RimI minibinder: notes on the design series

The target is RimI from Actinopolymorpha, the acetylase that modifies ribosomal protein S18; the chain modelled here may be one domain of the full protein. Structures and outcomes alike are computer predictions, and nothing described here was measured at the bench.

Target sequence: MRVVIHVRRYQASDRPQIRTLHDRVWPPWHKGPEPPGWFTDLERIEECYLAFWVAVEERDGSEVLVGMVGADLPGADVPPHLVEGRAKLAHLSRMRIAPECRRQGVGARLCGTLVDWAAANELEAVVTNTPSNNPPARSLYRKVGFTEVGTTVVGPAELMWFDLPFQGGVRTL

The site is a mixed surface built from helices, strands and loops. Its greasy and aromatic side includes W38, Y49, L50, L73, P80, V83 and L89 of the target. A loop running through P74, G75, A76 and D77 offers small side chains and exposed backbone. Charge is scattered around these patches: acids at D41, E47, D72, D77 and E84, bases at R44, K88 and R94. A binder therefore has to combine nonpolar packing with a few well-matched charges.

The binder is an 81-residue minibinder with a short N-terminal stretch followed by three helices. Each variant below was compared with the reference, meaning the best design so far. The first reference was the starting design, whose predicted placement on the target was too uncertain for any contact to be assigned.

Starting design: MSFYFGIEFGEELPKIIDIIVKQVLNIVDPKEAIKYLKVRIEKLQEEIDYMKEEGAPEHLIKSVEEQKRLLEEKLKEVEAQ

The predicted pose of the binder on its target:
Amino acid sequence: MRVVIHVRRYQASDRPQIRTLHDRVWPPWHKGPEPPGWFTDLERIEECYLAFWVAVEERDGSEVLVGMVGADLPGADVPPHLVEGRAKLAHLSRMRIAPECRRQGVGARLCGTLVDWAAANELEAVVTNTPSNNPPARSLYRKVGFTEVGTTVVGPAELMWFDLPFQGGVRTL
Amino acid sequence: MSFYFGIEFGEELPKIIDIIVKQVLNIVDPKEAIKYLKVRIEKLQEEIDYMKEEGAPEHLIKSVEEQKRLLEEKLKEVEAQ
Repeated sequence: MRVVIHVRRYQASDRPQIRTLHDRVWPPWHKGPEPPGWFTDLERIEECYLAFWVAVEERDGSEVLVGMVGADLPGADVPPHLVEGRAKLAHLSRMRIAPECRRQGVGARLCGTLVDWAAANELEAVVTNTPSNNPPARSLYRKVGFTEVGTTVVGPAELMWFDLPFQGGVRTL
Repeated sequence: MSFYFGIEFGEELPKIIDIIVKQVLNIVDPKEAIKYLKVRIEKLQEEIDYMKEEGAPEHLIKSVEEQKRLLEEKLKEVEAQ
């Protein structure tokens, strides 16, 4: 019998496992303790996100959290060209997938659920980004309907931006 | 500074903040908007404190301080409604 993974809305009881998953996968290059304030949004999800989802695997009556994704409002770091003239849009962020569950479609199901929510709530677009040197994330976003629209440079990193409009055309940077 | 890579917003920052606040008000009611903006302001202060503690370049700290100041101004405007 295959173990079933399903996607559902976040609930407050998920918070300890959200913290655990985050600690497992972010960030492999950073040494030392997590800087204060960097991810306190994960302790205040109800206040920080328009909607938030988890992917869970059921084992003997218990749920094991294996993925997450959130839809929040674009911050100042989003290129203005992606935001100007759009009354309602969301920023896909905090995508995390347990390493043992990668390449099983969990990311696509999380992203697809967020995109369906955005369309059902009449948002004009969803935007997101990932480092340009992250082929798995770039492939995932293209698979679920995002278009790569250009890069920005932030310190040592180059970020690829993605646009998924429900109204109007793709906005190229 | 791995996720705050020194983005400088220059003269466009007030316009960007205005757009963001308008988006919040278009999506949630004013009471929820006030809560959301307060949380964002708190997070900006936490980042400012961290940057100062770690010795981040002064111009980057001032950029985040200006983001916070502009959001505080917008919060007062929303609260007055």

The first variant carried E42S and K43G, neighbours on helix 2. The reference gave no dependable contact for either residue. The pair is expected to be a weaker binder, so the reference stayed. No trustworthy contacts appeared for S42 or G43. Glycine loosens helices and removes the lysine's charge, which may have contributed, but the two mutations were not separated.

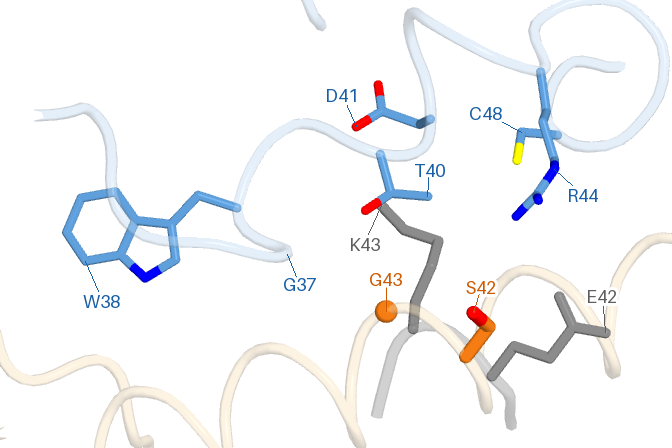
Close-up of K43G and E42S, with the old side chains in gray, the new ones in orange, and target residues G37, W38, T40, D41, R44 and C48 in blue. The close-ups each come from a single predicted structure, whose polar contacts are dashed; the description keeps to bonds found in a majority of the models.

Next came F9M, in the loop before helix 1. What F9 touched in the reference could not be read. This mutation is computed to be unfavorable, and the reference was kept. M9 had no reliable contacts either. The swap gives up an aromatic ring for a flexible chain, a possible reason, though the contacts cannot confirm it.

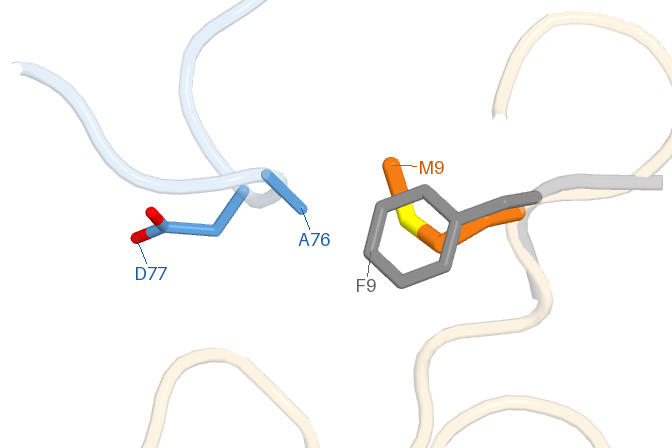
Close-up of F9M, with target residues A76 and D77 drawn.

R40Y changed a helix 2 arginine to tyrosine. Again the reference offered no clear partner for the original side chain. The modelled interaction gets weaker, and the reference was unchanged. Y40 could not be placed with confidence. The mutation removes a positive charge, which may matter on a surface with several acids.

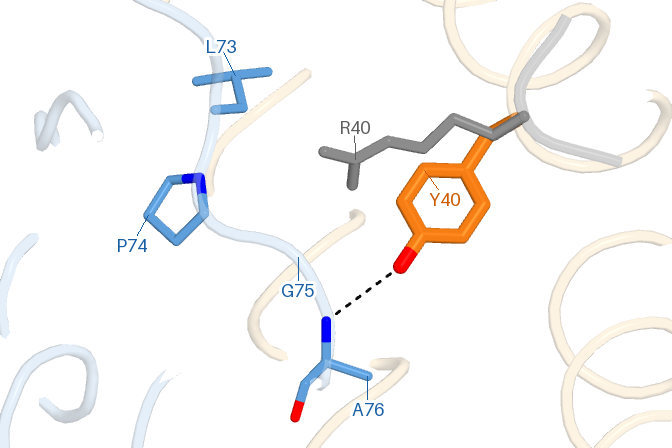
Close-up of R40Y, with target residues L73, P74, G75 and A76 drawn.

The following variant joined I16T on helix 1 with E47D on helix 2. Neither original residue had an assignable contact. Together they are predicted to be deleterious, leaving the reference in place. The new residues had no dependable contacts. I16T trades a greasy side chain for a smaller, more polar one, and that is the larger chemical change of the two, but the loss cannot be pinned on it.

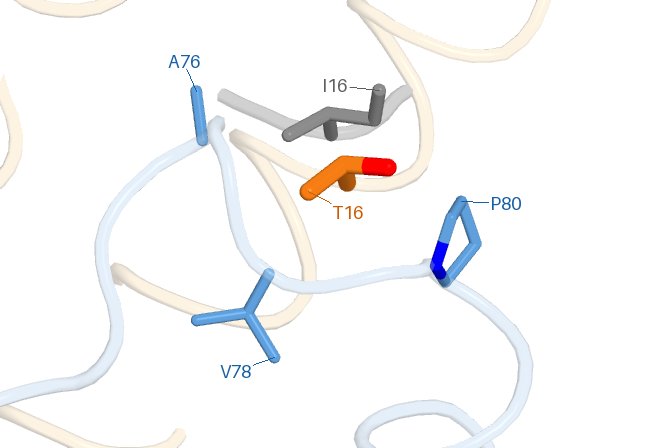
Close-up of I16T, with target residues A76, V78 and P80 drawn.

V28F, in the loop between helices 1 and 2, was then paired with Y36N on helix 2. The contacts of V28 and Y36 were unresolved in the reference. The pair is predicted to be neutral, and it was not carried forward. F28 packed against target L50 and L73, while N36 made only marginal contact with target E47. An aromatic ring suits two leucines, but any benefit may have been offset by the smaller, polar residue at 36.

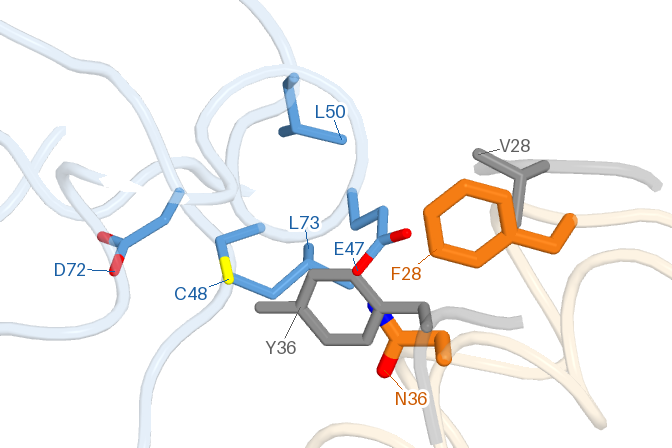
Close-up of Y36N and V28F, with target residues E47, C48, L50, D72 and L73 drawn.

Another variant combined K43L on helix 2 with Q67W on helix 3. No reliable contact was known for either starting residue. The computed change was negligible, so the reference remained. L43 and W67 both lacked a dependable placement, and the contacts give no explanation for the result.

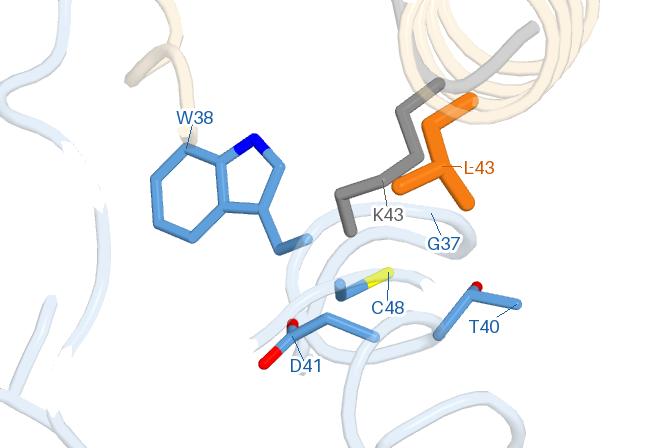
Close-up of K43L, with target residues G37, W38, T40, D41 and C48 drawn.

F3S, in the N-terminal loop, was tried with E42S on helix 2. The partners of F3 and E42 were uncertain in the reference. This variant is expected to bind about as well as the reference, which was retained. Neither serine gained a contact that could be trusted. The earlier variant with E42S and K43G came out weaker, a faint hint that K43G was the costlier half there, although F3S could also have masked an effect.

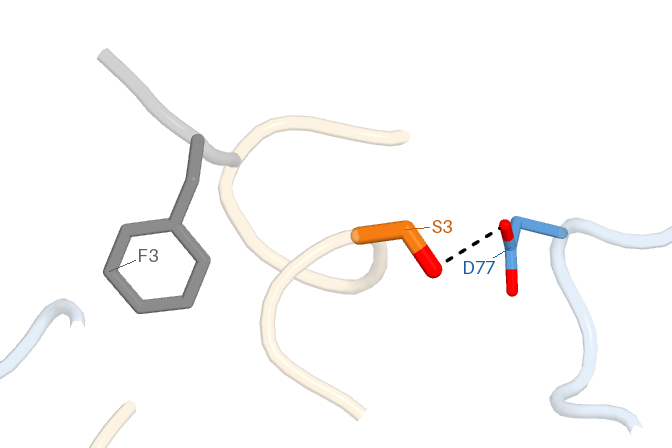
Close-up of F3S, with the old binder laid onto the new pose and target residue D77 drawn.

F3S then returned alongside I7K, also in the N-terminal loop. The reference showed no settled contact for F3 or I7. The combination is expected to be a weaker binder, and the reference did not change. S3 and K7 remained without clear partners. Since F3S had just appeared in a neutral pair, the suspicion falls on I7K, which puts a charge where there was a greasy side chain; the mutations were still not isolated.

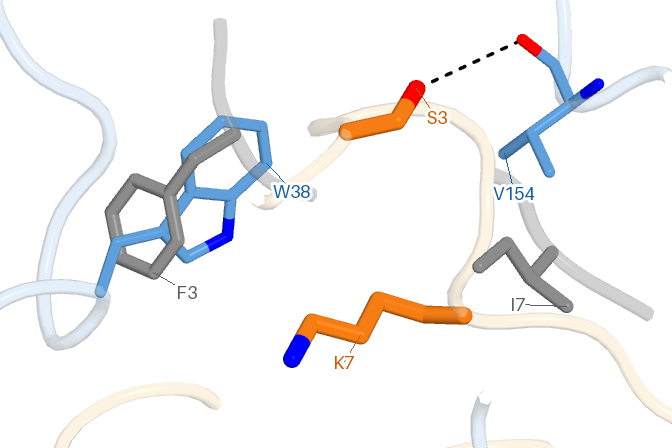
Close-up of I7K and F3S, with the old binder laid onto the new pose and target residues W38 and V154 drawn.

I19L was a small mutation on helix 1, between two side chains of the same size. I19 had no assignable contact in the reference. It is computed to be strongly favorable, and the I19L variant became the new reference. L19 packed against target V83 and E84, and many other contacts could now be read. Leucine's different branching may fit better beside V83, but one such contact hardly accounts for so large a change.

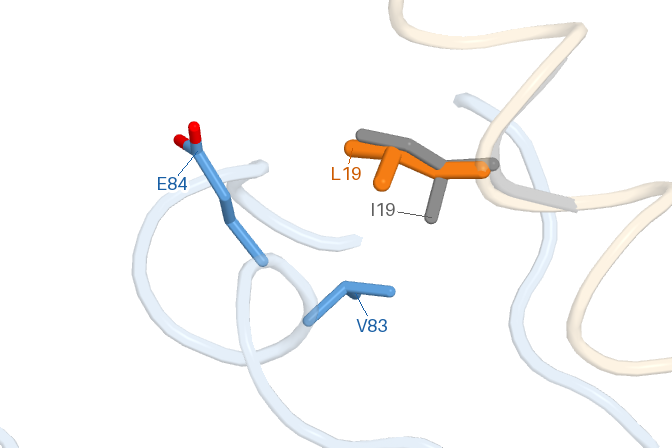
Close-up of I19L, with target residues V83 and E84 drawn.

K15N on helix 1 and R40T on helix 2 were made together. In the reference, K15 formed a salt bridge with target E84, and R40 hydrogen-bonded to the backbone of target L73 and P74. The modelled interaction gets much weaker, so the I19L design stayed the reference. Neither N15 nor T40 had a dependable placement. Both mutations remove a long, positively charged side chain, which could explain the loss; their shares are unknown.

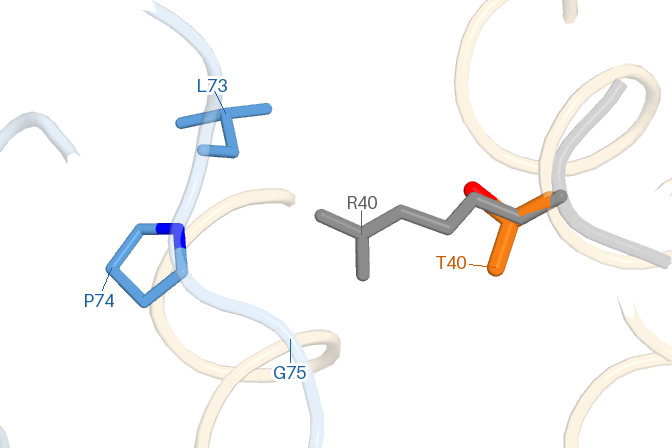
Close-up of R40T, with the variant laid onto the earlier design's pose and target residues L73, P74 and G75 drawn.

Y36L tested helix 2 on its own. Y36 packed against target L73 in the reference. The mutation is predicted to be deleterious, and the reference was kept. L36 made only slight contact with target E47 and L73. Elsewhere, I7 lost its packing on target D77, and Q23 lost its hydrogen bond to the backbone of target A87. Leucine is smaller than tyrosine and has no ring, so it probably covers L73 less well.

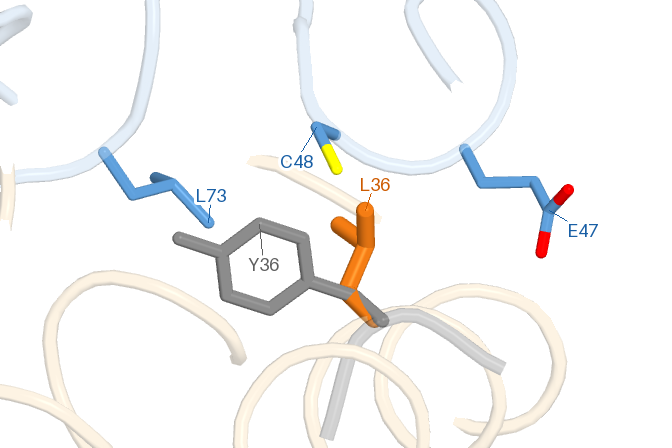
Close-up of Y36L, with target residues E47, C48 and L73 drawn.

V39A and E42D altered two more positions on helix 2. V39 packed against target R44 and E47, and E42 formed a salt bridge with target R44. The variant is expected to be a far weaker binder, and it was set aside. A39 was left with marginal contact to target R44 and C48, whereas D42 kept the salt bridge. K43 gained a hydrogen bond to the backbone of target W38, and E46 gained packing on target G37, without rescuing the prediction. The lost bulk at 39 is the likelier cause, though the pair was not split.

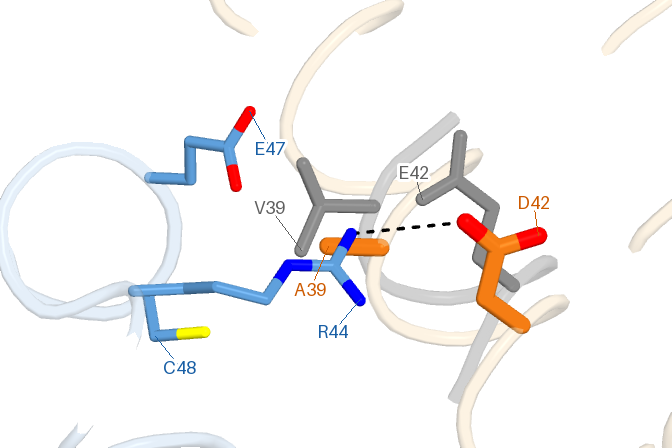
Close-up of V39A and E42D, with target residues R44, E47 and C48 drawn.

F5Y, in the N-terminal loop, was combined with E46M on helix 2. F5 lightly contacted target W38, and E46 hydrogen-bonded to target T40. Together they are predicted to be beneficial, and the variant became the reference. Y5 packed more fully against target W38, and M46 packed on target G37 in place of the hydrogen bond. More nonpolar contact is a plausible reason, but credit cannot be divided between the two.

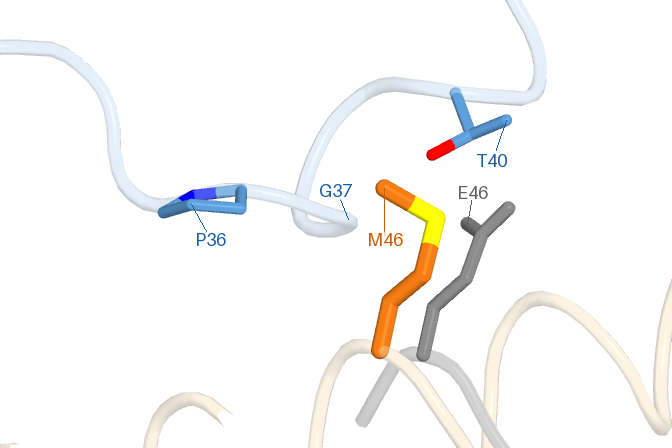
Close-up of E46M, with target residues P36, G37 and T40 drawn.

M1Q, at the very start of the chain, was paired with E42P on helix 2. M1 had slight contact with target R94, while E42 still held its salt bridge with target R44. The modelled interaction gets much stronger, and both mutations were carried forward. Q1 brushed target W29, H91, R94 and N129, and P42 packed on target E47. The binder also shifted on the surface: Q23 and I27 gained packing on target A87 and E32 on target K88, while F9 and I20 lost target A76 and I16 lost target P80. Proline usually disrupts a helix interior, so the gain is surprising; the shifted placement may be what matters.

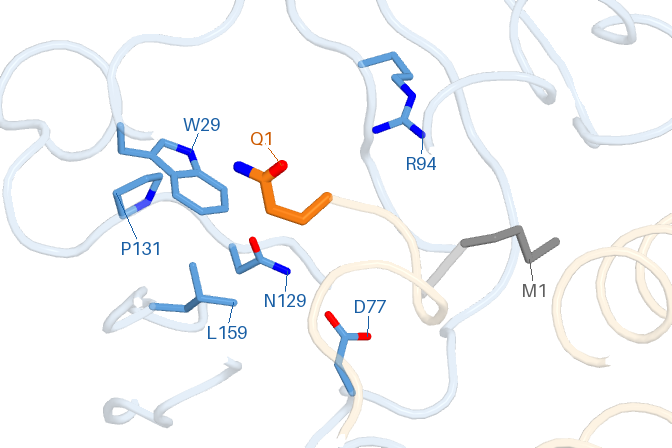
Close-up of M1Q, with the old binder laid onto the new pose and target residues W29, D77, R94, N129, P131 and L159 drawn.

Q1M restored the original first residue while leaving P42 in place. Q1 had only its light contacts with target W29, H91, R94 and N129. The mutation is predicted to be neutral, and the reference kept Q1. M1 touched target R94 slightly; I27 gained packing on target K88, while F3 lost target A76 and I20 lost target G75. With position 1 making so little difference, E42P probably accounts for most of the preceding gain.

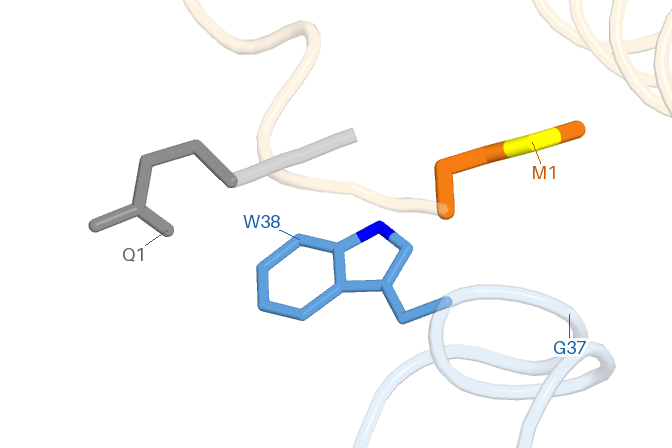
Close-up of Q1M, with the old binder laid onto the new pose and target residues G37 and W38 drawn.

E32D and E47F, both on helix 2, were introduced together. E32 packed on target K88 and formed a salt bridge with it; E47 had no steady contact with the target. The variant is expected to be a stronger binder and replaced the reference. D32 kept both interactions with target K88, and F47 packed on target A76. I27 gained target K88, while F3 lost target A76, I20 lost target G75 and K43 lost packing on target D72. As D32 preserved the old contacts, the new nonpolar contact from F47 is the likelier source of the gain, though this was not isolated.

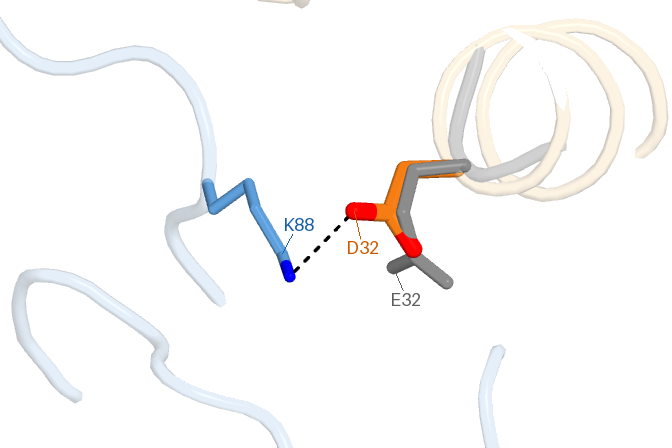
Close-up of E32D, with target residue K88 drawn.

That last variant is the best design overall, and it is computed to be a far stronger binder than the starting design. It carries M1Q, F5Y, I19L, E32D, E42P, E46M and E47F, and its predicted interface is well resolved.

Final design: QSFYYGIEFGEELPKIIDLIVKQVLNIVDPKDAIKYLKVRIPKLQMFIDYMKEEGAPEHLIKSVEEQKRLLEEKLKEVEAQ

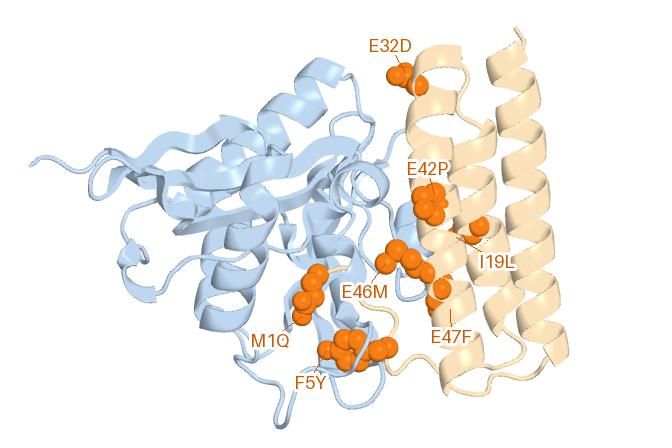
The whole final complex, with the target in pale blue, the binder in pale orange, and the side chains that differ from the starting design shown as orange spheres.

Taken together, the predictions favor a binder that lays nonpolar side chains from helices 1 and 2 over the target's greasy patches and pins the edges with matched charges. On helix 1, L19 covers target P80, V83 and E84, I16 packs on A76 and P80, and Q23 hydrogen-bonds to the backbone of A87 and L89. On helix 2, position 36 favors tyrosine over leucine against target L50 and L73, and position 39 appears to need at least valine's bulk.

Position 40 favors arginine, which reaches the backbone of target P74: tyrosine alone was unfavorable, and threonine was part of a much weaker pair. An acid at 32 suits target K88, whether aspartate or glutamate. K43 pairs with target D72 in the final model, though K43L was neutral in a pair tested before the placement was clear. K15 once paired with target E84 but has no listed contact at the end, so its value is less certain.

Nonpolar residues at 46 and 47, and tyrosine at 5 beside target W38, came with predicted gains, each as part of a pair. Proline at 42 looks helpful here, but it is a poor general rule for helices. Position 1 seems to matter little. The changes to avoid are shrinking 39, replacing R40, and losing the aromatic residues at 9 and 36; polar or charged substitutions at I7 and I16 also look risky, with the doubt that each was tested only alongside another mutation.